The target is the LPS-assembly lipoprotein LptE from Burkholderiales.

Target sequence: MRAHFPSFARACAALLLTTTLATTLTACGFHLRGSDGAYNMPFSSIYLAFPDTSPLGNELKRNLRAGDKVVIAPKPEGAQARFEVLSEARNKAILSLNNLGRVREYLLSYTLVFQVRDATGNLLLGPTEITLRRNLAFSEEALLAKEGEEALLYRDMQSDLVQQIMRRLAALKAQ

Starting minibinder sequence: MIKEIKKKGYTFRLYKEGEFIQFEMENKDESNSFLPYAEDVDKMYERLLKEFPKFVKEYIEKNQ

Predicted complex (target, then binder):
């Protein structure tokens, strides 16, 4: 051991302090954030009431399948959970104008109202609304983009919406 | 079935896809898409088709 008694005591104190901070950071934050997004769902089968062409429905389906613990039921009969869309809305409107009366900003909105029933038709989750908003600034660079910034913002909102849905589904109480 | 009305720079669409109804509107500065709740999709669609021209006319008049 390379011990000088005063230096050894300070080295041990610093090591203890560093170790304590590392363990508290790990316990408080990294596990929640470092997860691969796997969810423990309180059901093993779910029916998703979306049109077959729904981008939202298809992305949600992919996220649910990623854990290999949940089967997407082809029909509502016999599914342990039924995800029912009450309404889905996207809106683009003028938010502001510049001094010449031309559009400066658009407001993009994406709203879903949904509910979840169990196999017997009882509500597991009553009507729930999620609204997401993004500002779209008008610019020459946006006009020159290969893929429009508007489409990127809606795709970003859709992915955020899927993650919010996944969290709500994981929080359902098992019955 | 799709019902479309184009008028004064607006395009409105009302259609049924399986067990769902979808409403769409767009112009130069706006776009909307809406999927309403319906317990009886066929009955709701018939009602919406009946009111669709009036809704379009009123919307355009309000937002001129």

All structures and binding effects here are model predictions, and experiments might show something different.

## Mutant 1

Q: What does p.Phe20Ala/p.Asn32Glu/p.Leu35Ile do to the starting binder, the initial baseline?

A: It is disfavored by the calculation, and the baseline stays. Originally, binder Phe20 rests against target Ala49, Phe50 and Pro51, Asn32 hydrogen-bonds to target Asn91, and Leu35 meets target Pro51 while pairing backbones with Glu88. The mutant cannot be placed reliably. Losing the aromatic ring may cost nonpolar contact, but no edit is isolated.

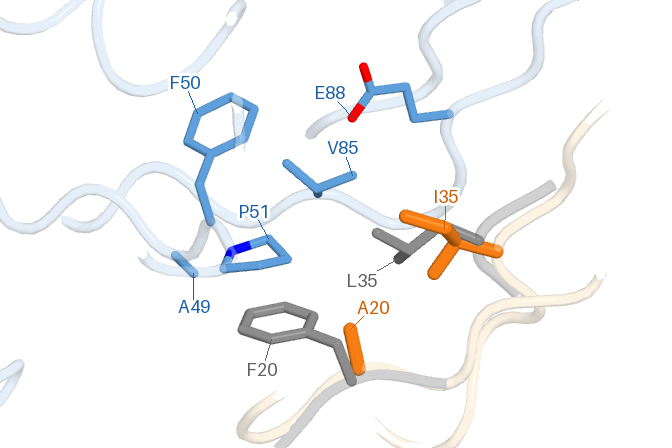
Binder p.Phe20Ala/p.Leu35Ile is overlaid on the earlier pose near target Phe50, Pro51 and Glu88, with old side chains gray, new ones orange and target residues blue. Each close-up shows one of several predicted models, with close polar atoms joined by dashes; the description keeps to bonds found in a majority of the models.

## Mutant 2

Q: How does p.Phe34Lys/p.Pro36Ile, in the binder's fourth strand, fare?

A: It is predicted to boost binding greatly and becomes the baseline. Lys34 keeps phenylalanine's contact with target Ser87 and adds Ala89. Ile36 sits against target Ser87, whereas proline only grazed Leu86. The pose shifts: binder Tyr37 gains hydrogen bonding to target Glu88, and binder Arg47 to the target Val85 backbone, while binder Asn32 loses its bond to target Asn91. Proline lacks a backbone NH, so replacing it may regularize the strand, though either edit could be responsible.

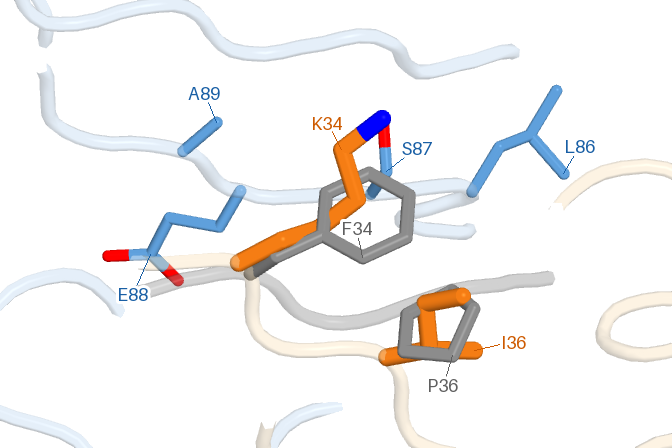
Binder p.Phe34Lys/p.Pro36Ile is shown with target Leu86, Ser87, Glu88 and Ala89.

## Mutant 3

Q: What follows from p.Gln22Arg/p.Glu39Gln?

A: The pair is predicted to diminish binding and is dropped. Binder Gln22, in the third strand, brushes target Pro51, but arginine finds no lasting partner. Binder loop position 39 stays marginal near target Tyr47 and Ala49, now also brushing Pro76. Binder Tyr37 loses its hydrogen bond to target Glu88, which may contribute.

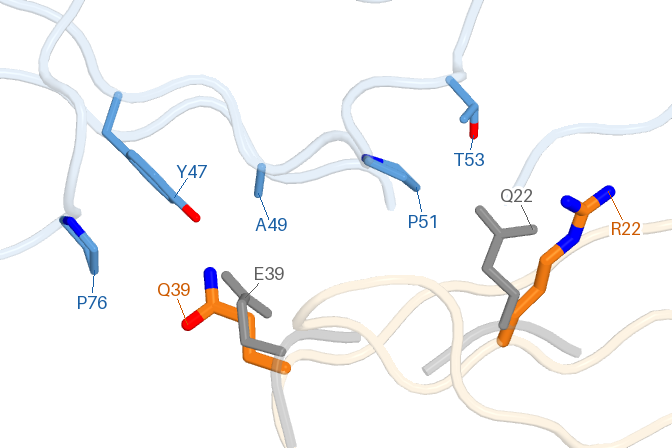
Binder p.Gln22Arg/p.Glu39Gln is shown with target Tyr47, Ala49, Pro51 and Pro76.

## Mutant 4

Q: What happens with the aromatic edits p.Gln22Phe/p.Arg47Trp?

A: The calculation strongly disfavors them, so neither is kept. In the baseline, binder Gln22 lies lightly by target Pro51, while Arg47, on the binder's helix, contacts target Leu86 and hydrogen-bonds to the Val85 backbone. No dependable pose emerges for the mutant. Tryptophan may be unable to mimic arginine's flexible reach, but the phenylalanine could also be at fault.

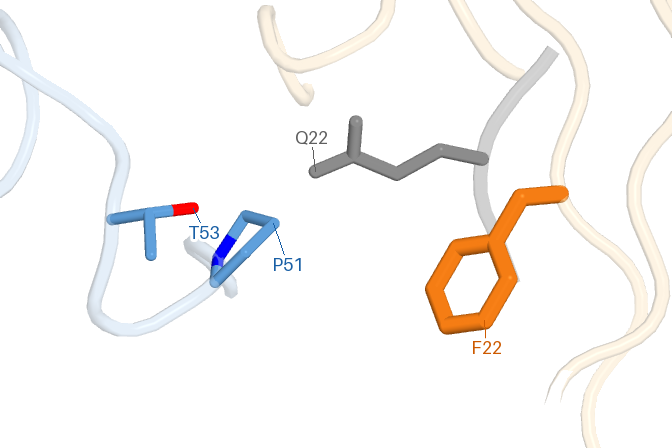
Binder p.Gln22Phe is overlaid on the earlier pose beside target Pro51 and Thr53.

## Mutant 5

Q: How does the binder respond to p.Phe20Val/p.Tyr37Ile?

A: Predicted binding diminishes sharply, and the baseline stands. Both binder rings lie against target Phe50 and Pro51, with Tyr37 also touching Val85 and hydrogen-bonding to Glu88. With shorter, branched replacements, the binder's placement becomes uncertain. Removing both rings probably leaves this nonpolar patch poorly covered.

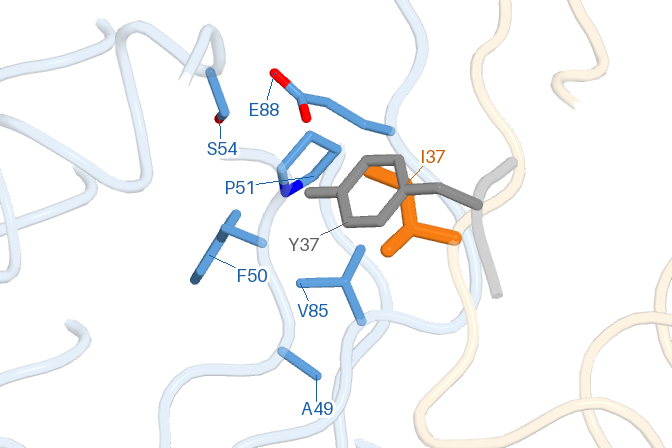
Binder p.Tyr37Ile is overlaid on the earlier pose near target Phe50, Pro51, Val85 and Glu88.

## Mutant 6

Q: What is the effect of p.Ser31Asn alone?

A: It is heavily disfavored by the calculation and is discarded. Binder Ser31, in the fourth strand, pairs its backbone with target Lys92. With asparagine, the model cannot settle on a bound arrangement. Both residues offer the same backbone groups, so the larger side chain may disturb the local strand geometry.

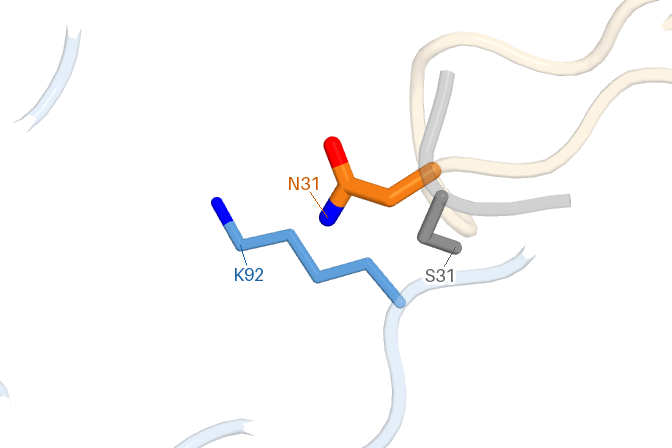
Binder p.Ser31Asn is shown with target Lys92.

## Mutant 7

Q: What about the next position along, with p.Asn32Tyr?

A: This edit is strongly favored by the calculation and joins the baseline. Binder Asn32 only skims target Arg90 and Asn91, whereas tyrosine lies against Asn91, its broad ring plausibly covering more of the strand. The pose shifts, bringing binder Phe20 to target Val85 and binder Asp29 back to target Ile94 and Tyr106. Binder Tyr37 gives up target Pro51, Val85 and Glu88, so the gain may reflect the overall reseating.

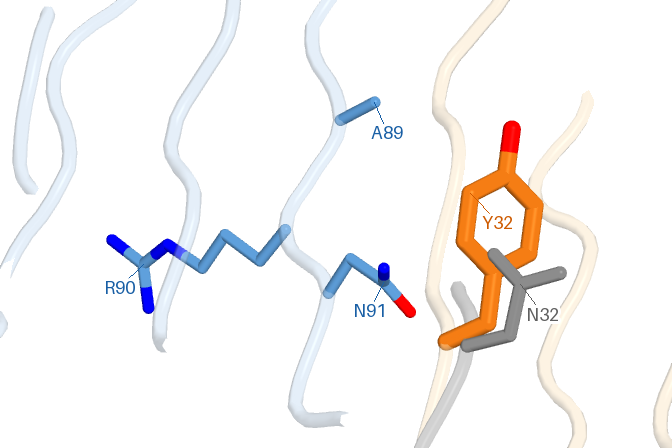
Binder p.Asn32Tyr is shown with target Ala89, Arg90 and Asn91.

## Mutant 8

Q: Does p.Tyr37Arg change the prediction?

A: Predicted binding is essentially unchanged, and the edit is not adopted. Binder Arg37 retains tyrosine's contact and backbone pairing with target Leu86 and adds a salt bridge to Glu84. Exposed charge pairs often repay little more than the cost of shedding water, which may apply here.

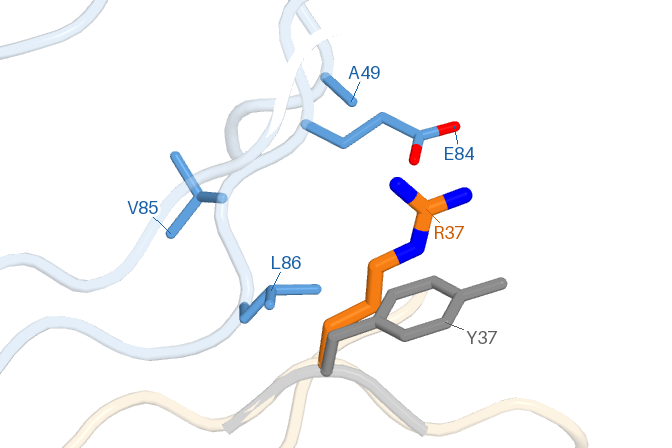
Binder p.Tyr37Arg is shown with target Glu84, Val85 and Leu86.

## Mutant 9

Q: What does the charge reversal p.Lys43Glu do in the binder's helix?

A: The calculation is indifferent, so Lys43 remains. Neither side chain engages the target consistently. Elsewhere, binder Glu30 gains contact and a hydrogen bond with target Ile94, without a clear predicted benefit.

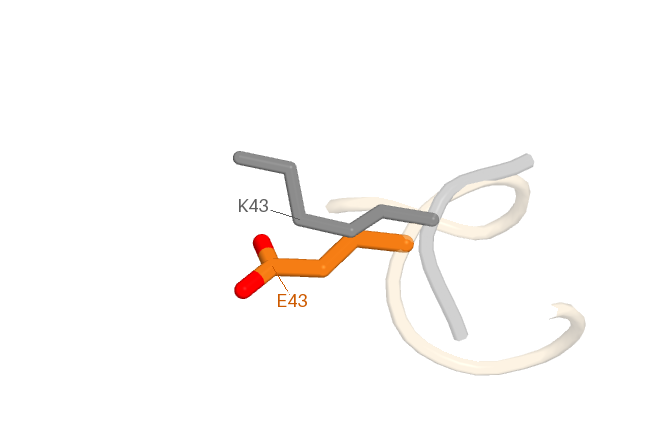
Binder p.Lys43Glu is shown with no target residue close enough to draw.

## Mutant 10

Q: How does p.Ser33Thr/p.Lys34Tyr fare in the binder's fourth strand?

A: It is predicted to diminish binding greatly and is rejected. Binder position 33 still pairs with target Arg90, and position 34 still meets Ala89. However, the pose moves: binder Glu17 leaves target Pro51 and Thr53, and binder Phe20 leaves target Phe50. Binder Glu19 reaches target Pro51 and hydrogen-bonds to the Asp52 backbone, but brings like charges together. The added bulk may unseat the binder from this target loop.

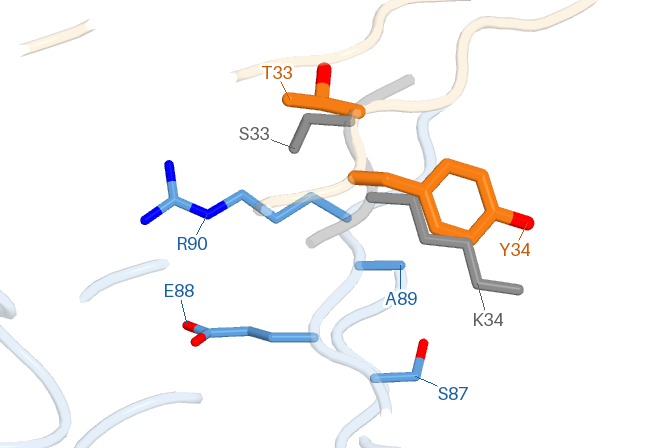
Binder p.Ser33Thr/p.Lys34Tyr is shown with target Ser87, Glu88, Ala89 and Arg90.

## Mutant 11

Q: What comes of shortening a binder loop residue with p.Glu39Asp?

A: Binding is predicted to stay about level, and the baseline is retained. The charge is preserved and neither residue has a persistent target partner, so side-chain length seems unimportant here.

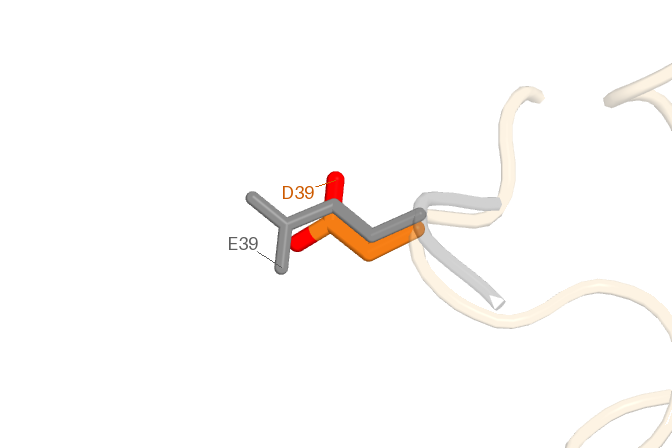
Binder p.Glu39Asp is shown without any nearby target residue.

## Mutant 12

Q: What is the result of p.Glu17Ile/p.Glu30Leu/p.Leu35Asn?

A: The calculation disfavors it by a wide margin, and nothing carries forward. In the binder's second strand, Ile17 still touches target Pro51 but cannot make glutamate's hydrogen bond to Thr53. Loop residue Leu30 trades target Ala93 for a faint touch on Lys92. Asn35 keeps its backbone pairing with target Glu88 but loses leucine's nonpolar contact with Pro51. Any of these losses could matter.

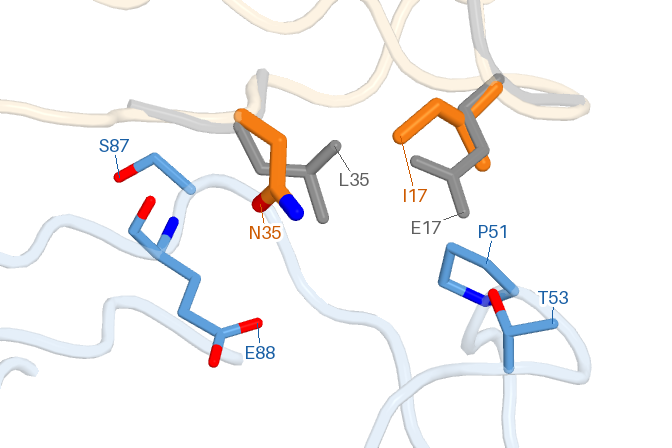
Binder p.Glu17Ile/p.Leu35Asn is shown with target Pro51, Thr53 and Glu88.

## Mutant 13

Q: Where does p.Asp29Met/p.Ser33Asp leave the design?

A: Predicted binding is much diminished, so the baseline holds. In the binder's loop, Met29 keeps contact with target Ile94 and adds backbone pairing there, but forfeits aspartate's hydrogen bond to Tyr106. Asp33 still pairs with target Arg90. Despite new contacts along the strand, binder Glu17 loses target Pro51 and Thr53, and binder Phe20 loses target Phe50. These losses apparently outweigh the gains.

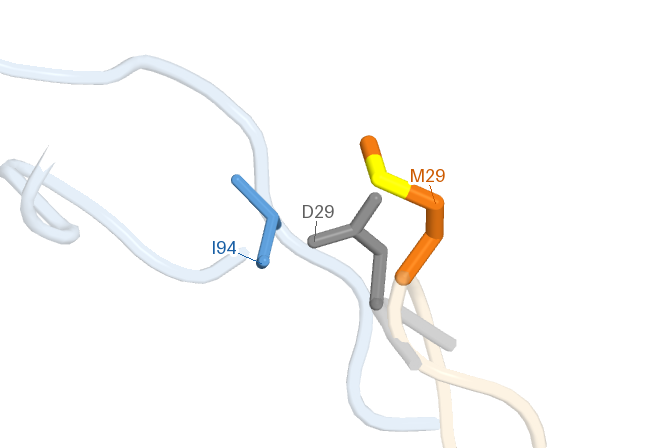
Binder p.Asp29Met is shown by target Ile94, with the old binder overlaid on the new pose.

## Mutant 14

Q: How does p.Ser31Gln compare with the baseline?

A: It is disfavored by the calculation, and serine stays. Binder Gln31 preserves the backbone pairing with target Lys92 and leans against that residue, but binder Asp29 loses its hydrogen bond to target Tyr106. Together with the asparagine result, this suggests that a small side chain suits position 31.

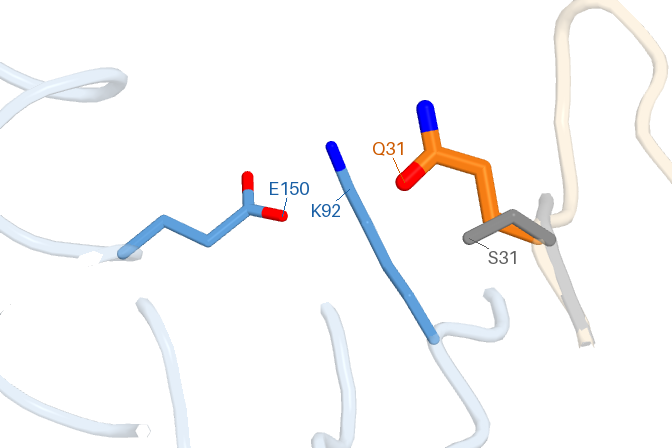
Binder p.Ser31Gln is shown near target Lys92 and Glu150, with the old binder overlaid on the new pose.

## Mutant 15

Q: What does p.Ser33Asp/p.Leu35Phe do?

A: The model predicts diminished binding, and both edits are set aside. Backbone pairing survives at both positions, binder Asp33 adds a salt bridge to target Arg90, and binder Tyr32 gains target Ala89. Yet Phe35 lacks leucine's contact with target Pro51. The rigid ring may fit poorly, although aspartate, a weak strand former, could share the blame.

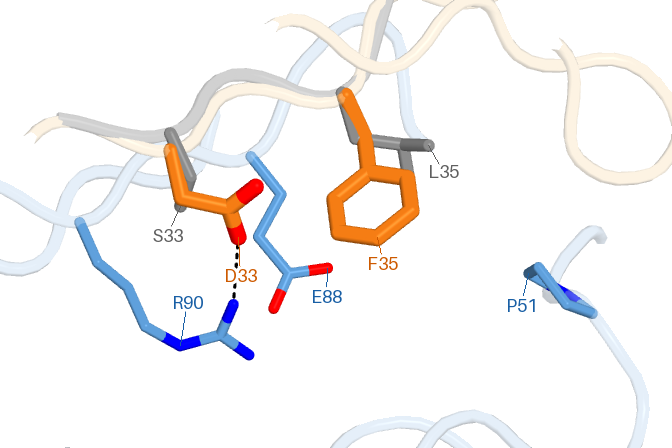
Binder p.Ser33Asp/p.Leu35Phe is shown with target Pro51, Glu88 and Arg90.

## Mutant 16

Q: How is p.Asp29Val/p.Leu35Arg received?

A: It is disfavored by the calculation, leaving the baseline in place. Binder Val29 touches target Ile94 but cannot hydrogen-bond to Tyr106, and Arg35 pairs with target Glu88 but no longer contacts Pro51. In the shifted pose, binder Tyr32 and Tyr37 gain target Ala89 and Val85, while binder Glu17 and Phe20 lose contacts with the target's Phe50–Thr53 loop. Loosening that loop again accompanies a predicted decline.

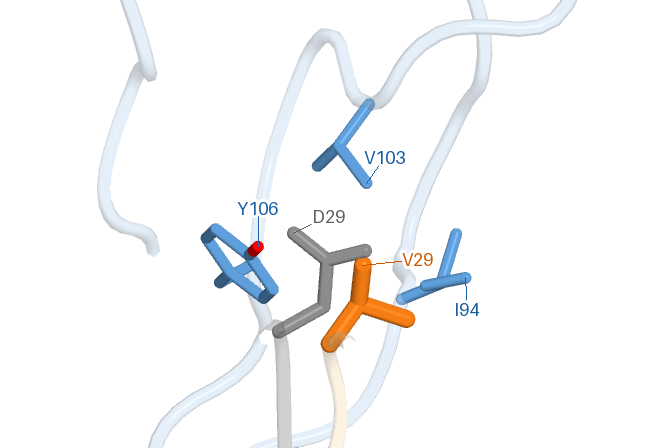
Binder p.Asp29Val is shown with target Ile94, Val103 and Tyr106.

## Mutant 17

Q: What is the outcome of p.Gln22His/p.Glu30Ile/p.Tyr37Arg?

A: It is predicted to boost binding and becomes the baseline. Binder His22 grazes target Pro51, where glutamine had no regular contact. Ile30 settles against target Ile94 in place of Ala93, a good nonpolar match. Arg37 keeps its pairing with target Leu86 and adds Val85, while binder Leu35 gains side-chain contact with target Glu88. Since p.Tyr37Arg alone was neutral, the benefit probably involves the other edits or the combination.

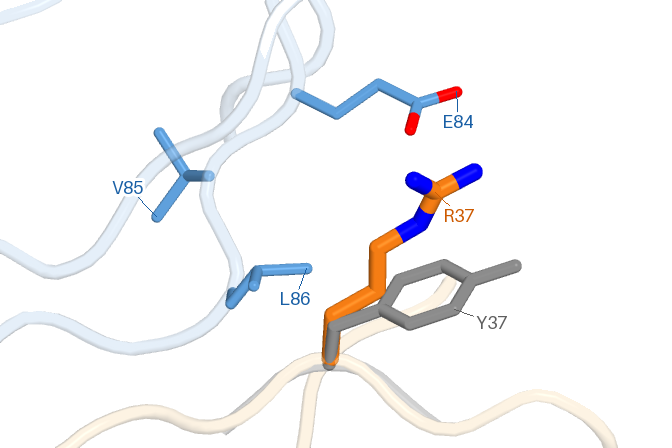
Binder p.Tyr37Arg is shown with target Glu84, Val85 and Leu86.

## What the predictions favor

The best design overall is mutant 17, which carries p.Gln22His/p.Glu30Ile/p.Asn32Tyr/p.Phe34Lys/p.Pro36Ile/p.Tyr37Arg. It has a confidently modelled interface and is strongly favored over the start by the calculation.

Final sequence: MIKEIKKKGYTFRLYKEGEFIHFEMENKDISYSKLIRAEDVDKMYERLLKEFPKFVKEYIEKNQ

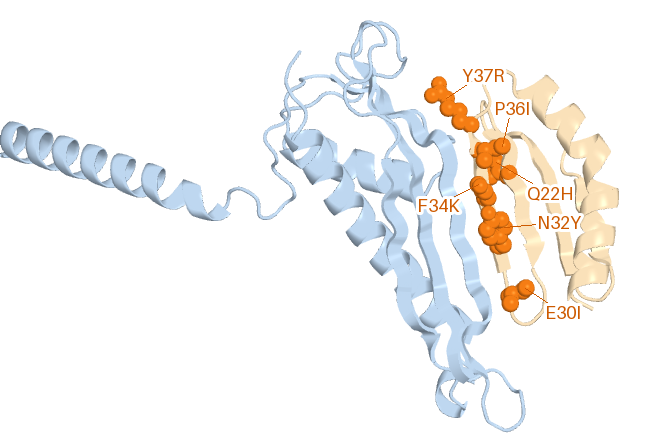
The final complex shows the target in pale blue and the binder in pale orange, with side chains that differ from the start as orange spheres.

The predictions favor a binder that extends the target's sheet, with binder positions 31, 33, 35 and 37 pairing backbones with target Lys92, Arg90, Glu88 and Leu86. Along this binder strand, they prefer small serine at 31, tyrosine at 32 over target Asn91, and tyrosine or arginine at 37. Ser33, Lys34, Leu35 and Ile36 also belong to the favored strand, though none was tested alone.

Contacts on both flanks appear to matter, on evidence mostly from combined edits. On one side, aromatic binder Phe20 covers target Phe50, Pro51 and Val85, while binder Glu17 hydrogen-bonds to target Thr53. On the other, binder Asp29 hydrogen-bonds to target Tyr106, and nonpolar binder Ile30 meets target Ile94.

The calculations argue against enlarging binder Ser31, shrinking Phe20, removing the hydrogen-bonding groups at 17 and 29, or pulling away from the target's Pro51 loop. Added salt bridges bring no evident predicted gain, and the single edits tried at binder positions 39 and 43 make little difference.